# Mutating a nanobody against a Thermanaerothrix VOC domain protein

The target was a VOC domain-containing protein from Thermanaerothrix: MTPGFLGYRWLRRLLGNSANPTRGQLRQICLRVENLPLQRALFHEALGLPLLPPLKEKQVTFCLGDNLYLTLQEASLSEPNPSFPEIELTFEVTDLARVQSHLRLNGYNLERDAGGDLWYHPRSRIGVRLKPGSIPPASEGEGP

The starting nanobody, numbered sequentially along its chain: EVQLVESGGGLVQAGGSLRLSCVASGITISNRYMAWYRQPPGNERDWVATIYRGSTTYADSVKGRFTVSRDNAKNTLYLQMNSLEPEDTATYYCWDANTNIWGQGTLVTVSS

Every structure and every mutation's effect described here was predicted by computer, not measured.

## The aromatic positions of CDR1 and CDR2

The first step was Y33F in CDR1. Binder Tyr33 lay against target Leu52, Pro53 and Tyr69, hydrogen-bonding to the Pro53 backbone and, through its own backbone, to Tyr69. The mutant came out ahead in the prediction and became the template, the design on which further mutations were made. Phe33 lost the bond to Pro53 but kept the rest, while nearby contacts rearranged. The ring apparently mattered more than the hydroxyl on this largely nonpolar patch, though the contacts did not clearly explain the gain.

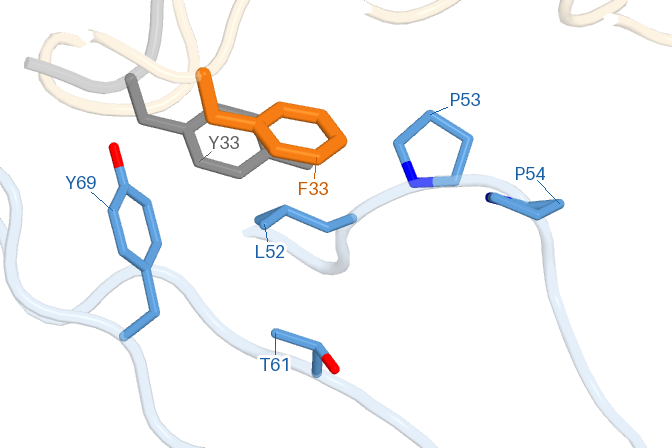
Y33F beside target Leu52, Pro53 and Tyr69, with the old side chain gray, the new one orange and target residues blue. Throughout, dashed lines are the polar contacts of just the one model drawn; the text follows the consensus of the predictions, so the two can differ.

Next came Y52F+R53F in CDR2. Binder Tyr52 touched target Tyr69, while binder Arg53 made a salt bridge with target Glu92 and a hydrogen bond to the Pro132 backbone. The pair was predicted to be beneficial and was carried forward. The pose shifted: Phe52 met target Gln28 and Tyr69, Phe53 lay against target Arg27, Thr90 and Lys131, and binder Asn31 took over the polar contacts with Glu92 and Pro132. Arginine and lysine have long hydrocarbon stems, which plausibly suited a ring better than another positive charge, but neither mutation was tested alone.

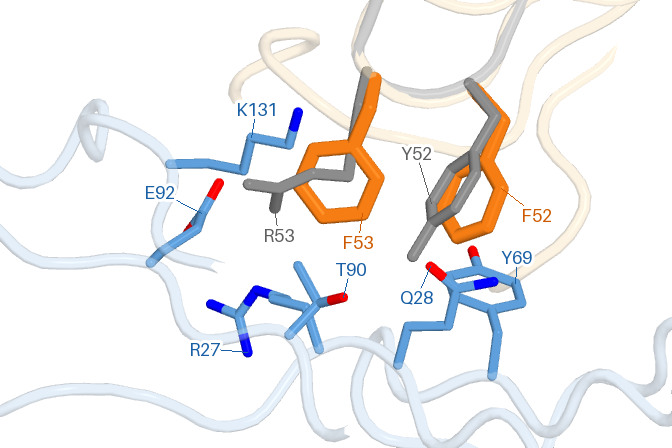
Y52F+R53F near target Arg27, Gln28, Tyr69, Thr90, Glu92 and Lys131, with the old binder laid onto the new pose.

S30T+T50E changed a CDR1 serine that hydrogen-bonded to target Ser134 and a CDR2 threonine that bonded to the backbone of target Pro53. It came out far behind in the prediction. Thr30 touched target Gly133 and Ser134 without the bond, and Glu50 reached target Pro54 and formed a salt bridge with Lys56. Binder Phe33 and framework Tyr37 both lost target Pro53, which may have outweighed the new charge pair.

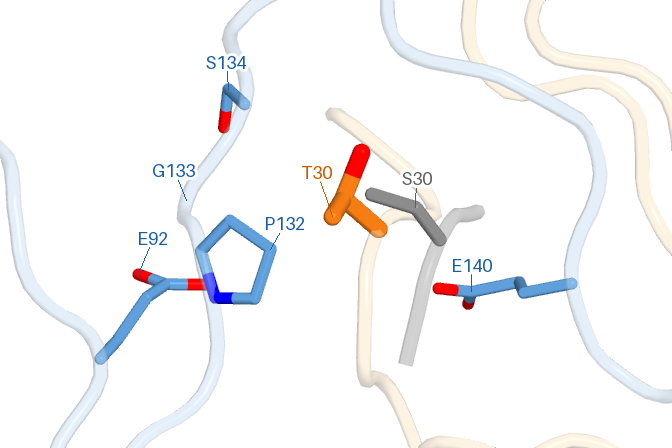
S30T near target Pro132, Gly133 and Ser134.

F33V replaced the binder ring that now contacted target Leu52, Pro53, Thr61 and Tyr69. It was predicted to be strongly deleterious. Valine kept only Tyr69, the pose moved, and binder Phe53 lost target Thr90. Being hydrophobic was evidently not enough here; the side chain probably needed a ring's reach and flat face to span the patch.

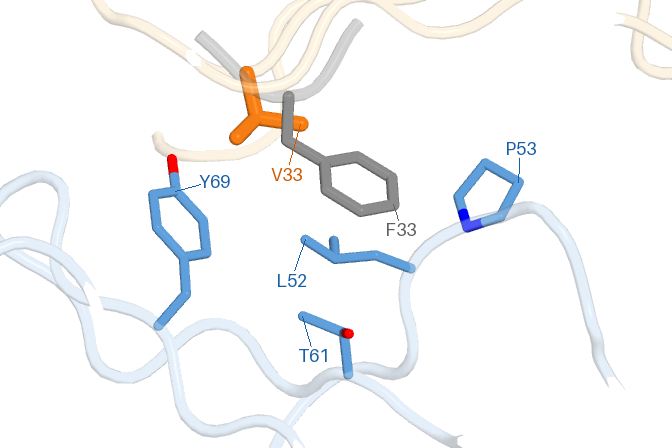
F33V with target Leu52, Pro53, Thr61 and Tyr69.

F53R+N98S involved binder Phe53, resting on target Arg27, Thr90 and Lys131, and CDR3 Asn98, which touched target Cys63 and Asn67 and bonded to the backbones of Asp66 and Asn67. The prediction put this variant far behind the template. Arg53 hydrogen-bonded to target Gln28 without recovering its original salt bridge. Ser98 bonded to Asp66 and the Asn67 backbone but lost Cys63. Both positions gave up packing, which may have cost more than the new polar contacts supplied, including a salt bridge from binder Arg32 to target Asp66.

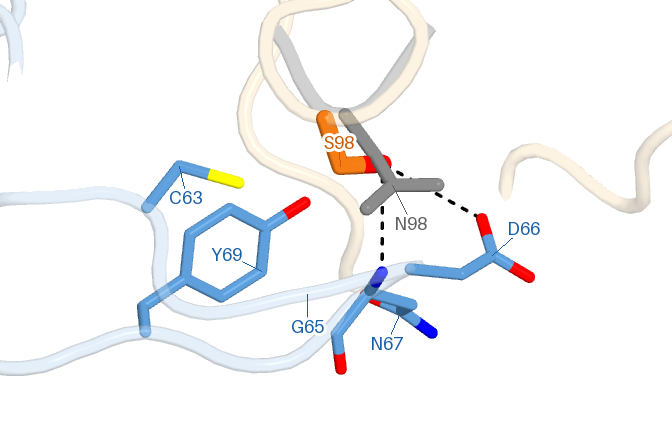
N98S beside target Cys63, Asp66 and Asn67.

## Around target Ser134 and Pro53

T28V altered a CDR1 threonine that only grazed target Ser134. The change was predicted to be neutral, so the template stayed. Val28 gained contact with target Pro136, while binder Tyr37 lost target Pro53. This peripheral position seemed to contribute little with either side chain.

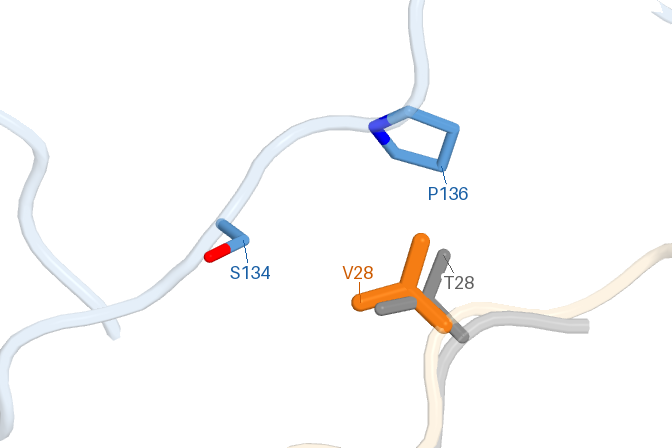
T28V near target Ser134 and Pro136.

In S30G+F53I, the binder residues replaced were the serine bonded to target Ser134 and the ring against target Arg27, Thr90 and Lys131. The combination came out behind in the prediction. Gly30 scarcely reached Ser134, and Ile53 kept Arg27 and Lys131 but not Thr90. Either the missing hydrogen bond or isoleucine's smaller surface could have been responsible, as could glycine's added flexibility.

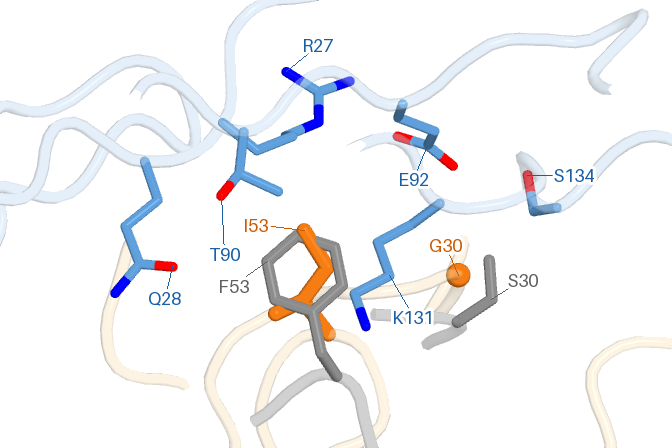
S30G+F53I with target Arg27, Thr90, Lys131 and Ser134.

T50N followed, at the binder threonine bonded to the backbone of target Pro53. This mutation was predicted to be deleterious. Asn50 only brushed target Pro53 and Pro54, and the contact between binder Tyr37 and Pro53 disappeared, as it had in the Glu50 variant. Threonine's compact, branched shape may have fitted beside the prolines in a way that an amide could not.

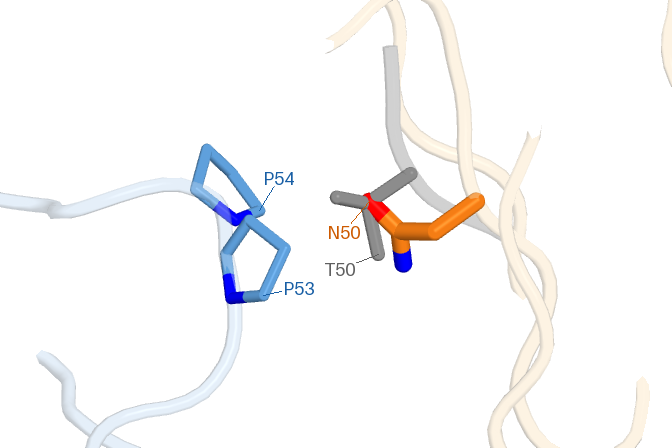
T50N next to target Pro53 and Pro54.

S30R+T57A paired the binder's Ser134-bonding serine with a CDR2 threonine that rested on target Pro54. The prediction left it about level with the template, and it was not kept. Arg30 still hydrogen-bonded to Ser134 and also touched target Gly133, while Ala57 kept Pro54. With the original contacts preserved, both sites appeared tolerant of a change in size.

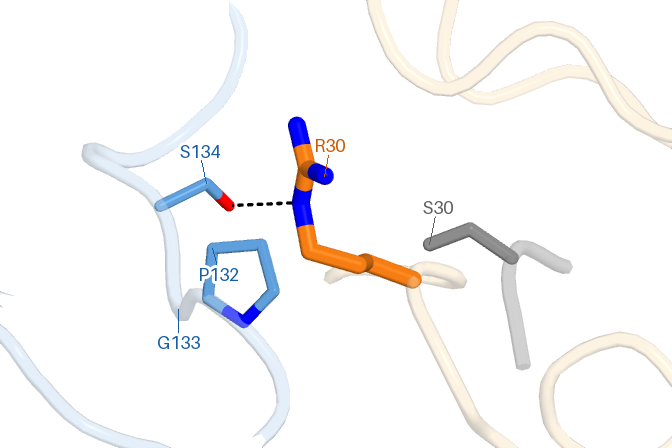
S30R beside target Pro132, Gly133 and Ser134.

S30G+T50Q again changed the binder residues bonded to target Ser134 and the target Pro53 backbone. In the prediction it fell far behind. Gly30 made little contact, and although Gln50 kept the bond to Pro53, binder Tyr37 once more lost that proline. Supplying the hydrogen bond was therefore not sufficient. A longer side chain at 50 may have disturbed the surrounding packing, though the glycine could have shared the blame.

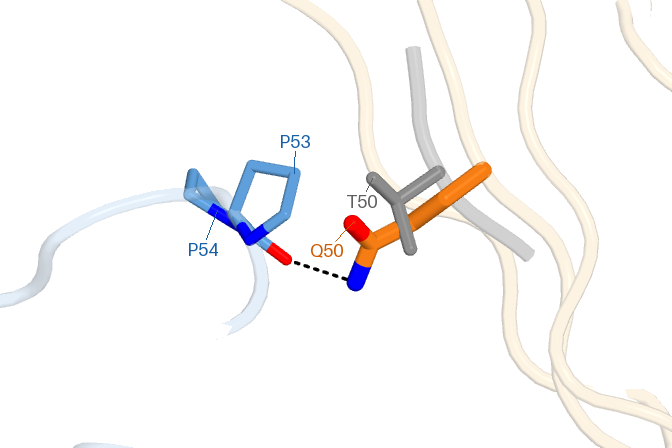
T50Q with target Pro53 and Pro54.

## CDR3 and the neighboring CDR1 residues

A97L enlarged a CDR3 alanine that sat against target Leu52. The predicted effect was severely deleterious. The complex could no longer be placed with confidence, so there were no reliable new contacts to read. One plausible explanation was that the space beside Leu52 held a methyl group and little more.

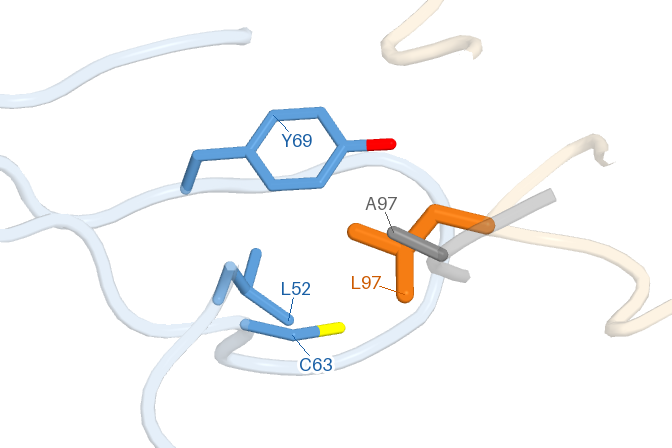
A97L near target Leu52, Cys63 and Tyr69.

F33Y+N98D restored the hydroxyl to the binder ring on target Leu52, Pro53, Thr61 and Tyr69, and charged the asparagine that touched target Cys63 and bonded to the Asp66 and Asn67 backbones. This pair came out ahead in the prediction and became the new template. Tyr33 kept the ring contacts and regained its bond to the Pro53 backbone, while binder Thr50 lost its own. Asp98 retained the backbone bonds and added packing against Asp66.

A carboxylate is a good acceptor for backbone NH groups, which may have suited this target loop despite the acidic Asp66. Since removing the hydroxyl at 33 had been favorable earlier, either Asp98 supplied the gain or the shifted pose had changed the preference at 33. No variant separated these possibilities.

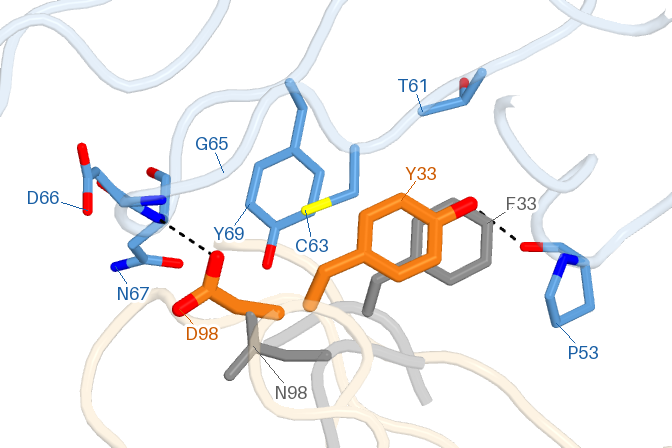
F33Y+N98D with target Pro53, Thr61, Cys63, Asp66, Asn67 and Tyr69.

R32L+D98W replaced CDR1 Arg32, which leaned on target Asn67, and the binder aspartate bonded to the Asp66 and Asn67 backbones. It was predicted to be deleterious. Leu32 hardly met Asn67, and Trp98 touched Asp66 and Asn67 but lost Cys63 and the hydrogen bonds. Hydrophobic bulk seemed a poor substitute for polar groups along this loop, although the two effects could not be separated.

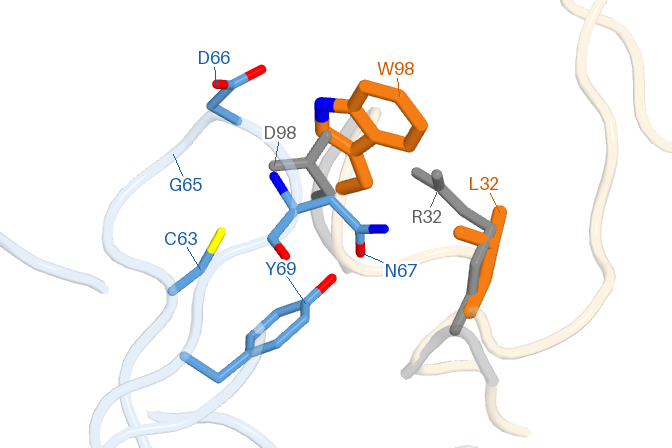
R32L+D98W near target Cys63, Asp66 and Asn67.

S30D+Y33R put charges in place of the binder serine bonded to target Ser134 and the tyrosine spanning target Leu52, Pro53, Thr61 and Tyr69. The result lay far behind the template in the prediction. Asp30 touched Ser134 without bonding. Arg33 bonded to target Gln28 and kept only Tyr69 from the old patch, while binder Trp95 lost target Pro53 and binder Ala97 lost target Leu52. Together with F33V, this suggested that the aromatic ring held the central packing together.

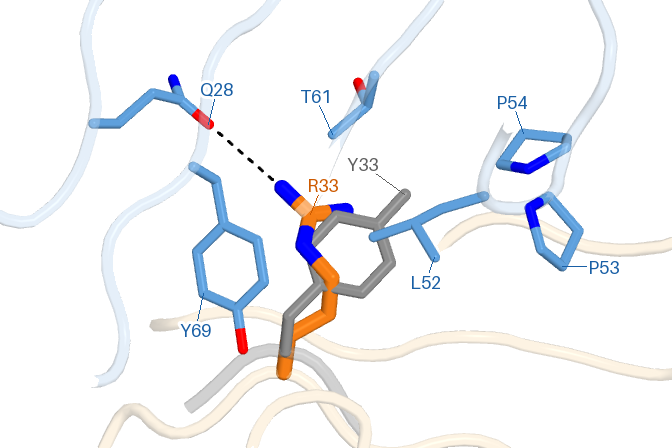
Y33R among target Gln28, Leu52, Pro53, Thr61 and Tyr69.

T28I returned to the binder threonine at the fringe of target Ser134. It proved neutral in the prediction and was not adopted. Ile28 made no consistent contact with the target, which fitted the earlier impression that this position was largely outside the interface.

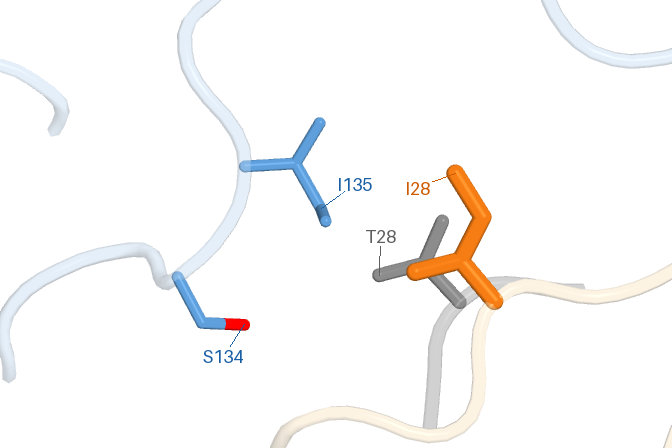
T28I near target Ser134 and Ile135.

Y33F+A97D removed the binder hydroxyl bonded to the target Pro53 backbone and changed the alanine against target Leu52. The pair was predicted to be highly deleterious, and no dependable binding arrangement emerged. Phenylalanine had been accepted at 33 in earlier templates, so Asp97 was the likelier cause, though it was not isolated. Like leucine, it was larger than alanine, and it also brought a charge to a nonpolar spot.

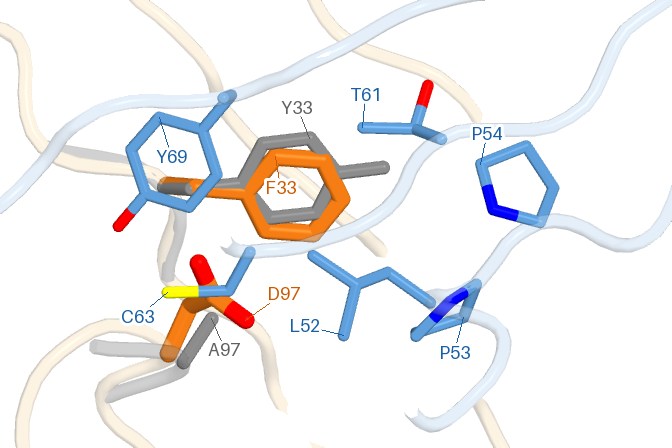
Y33F+A97D laid onto the earlier design's pose, with target Leu52, Pro53, Thr61, Cys63 and Tyr69.

## CDR2 beside target Gln28 and Tyr69

T50G+F52M changed binder Thr50, by now only lightly touching target Pro53 and Pro54, and binder Phe52, which lay against target Gln28 and Tyr69. The variant came out well behind in the prediction. Gly50 had no steady contact, Met52 kept both of the ring's partners, and binder Tyr33 lost target Thr61. These modest differences did not explain so large a drop; a cavity at 50 or a more flexible CDR2 might have contributed.

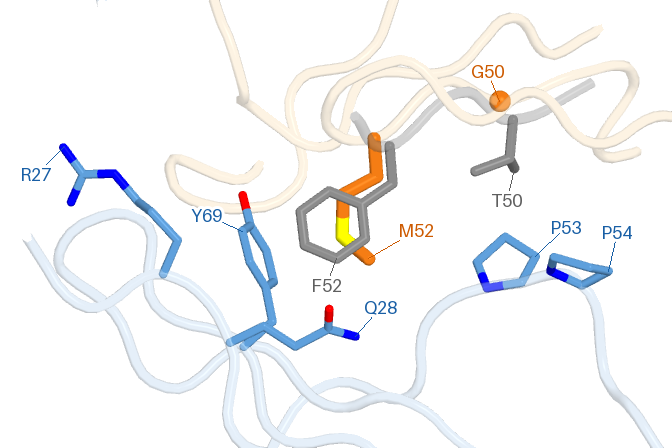
T50G+F52M with target Gln28, Pro53, Pro54 and Tyr69.

N31E+F52S altered CDR1 Asn31, which hydrogen-bonded to target Glu92 and the Pro132 backbone, along with the binder ring on target Gln28 and Tyr69. A large deleterious effect was predicted. Glu31 lost those bonds and touched target Lys131 instead, while Ser52 had no stable target contact. Binder Phe53 gained Gln28 and Tyr69 but gave up Thr90 and Lys131. Repulsion from Glu92 and the space left by the missing ring were both plausible causes.

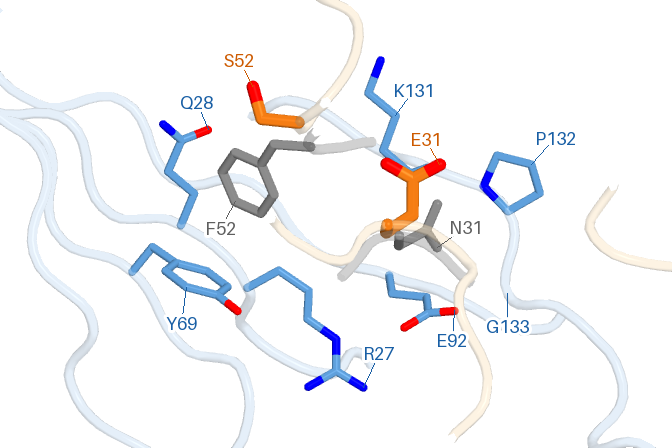
N31E+F52S near target Gln28, Tyr69, Glu92, Lys131 and Pro132.

## The interface as a whole

The best design was the template produced by F33Y+N98D: EVQLVESGGGLVQAGGSLRLSCVASGITISNRYMAWYRQPPGNERDWVATIFFGSTTYADSVKGRFTVSRDNAKNTLYLQMNSLEPEDTATYYCWDADTNIWGQGTLVTVSS

It differed from the start by Y52F+R53F+N98D, position 33 having returned to tyrosine. It came out far ahead of the starting nanobody in the prediction, with a confidently modelled interface.

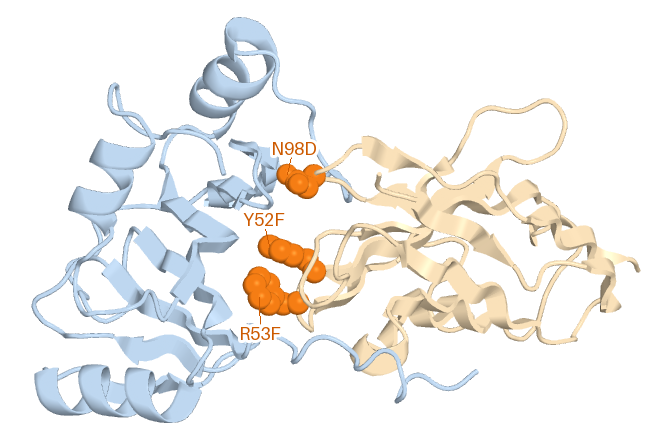
The whole final complex, with the target pale blue, the binder pale orange and the side chains that differ from the start as orange spheres.

The predictions favored an aromatic center. Binder position 33 needed a ring, phenylalanine or tyrosine, across target Leu52, Pro53, Thr61 and Tyr69. Binder Tyr37, Trp47 and Trp95 also contacted target Pro53 but were never varied. The preferred CDR2 had Phe52 against target Gln28 and Tyr69 and Phe53 against target Arg27, Thr90 and Lys131, although both were only tested alongside other mutations.

Around this center, the predictions favored short polar side chains: binder Asn31 facing target Glu92 and Pro132, and binder Asp98 bonding to the backbone of target Asp66 and Asn67. Binder Ala97 and Thr50 were best left alone, since every variant that changed either fell behind. Position 28 was permissive, and Arg30 with Ala57 was tolerated. The changes to avoid were losing the rings, enlarging 97, placing an acid opposite target Glu92, and trading close packing for a new salt bridge.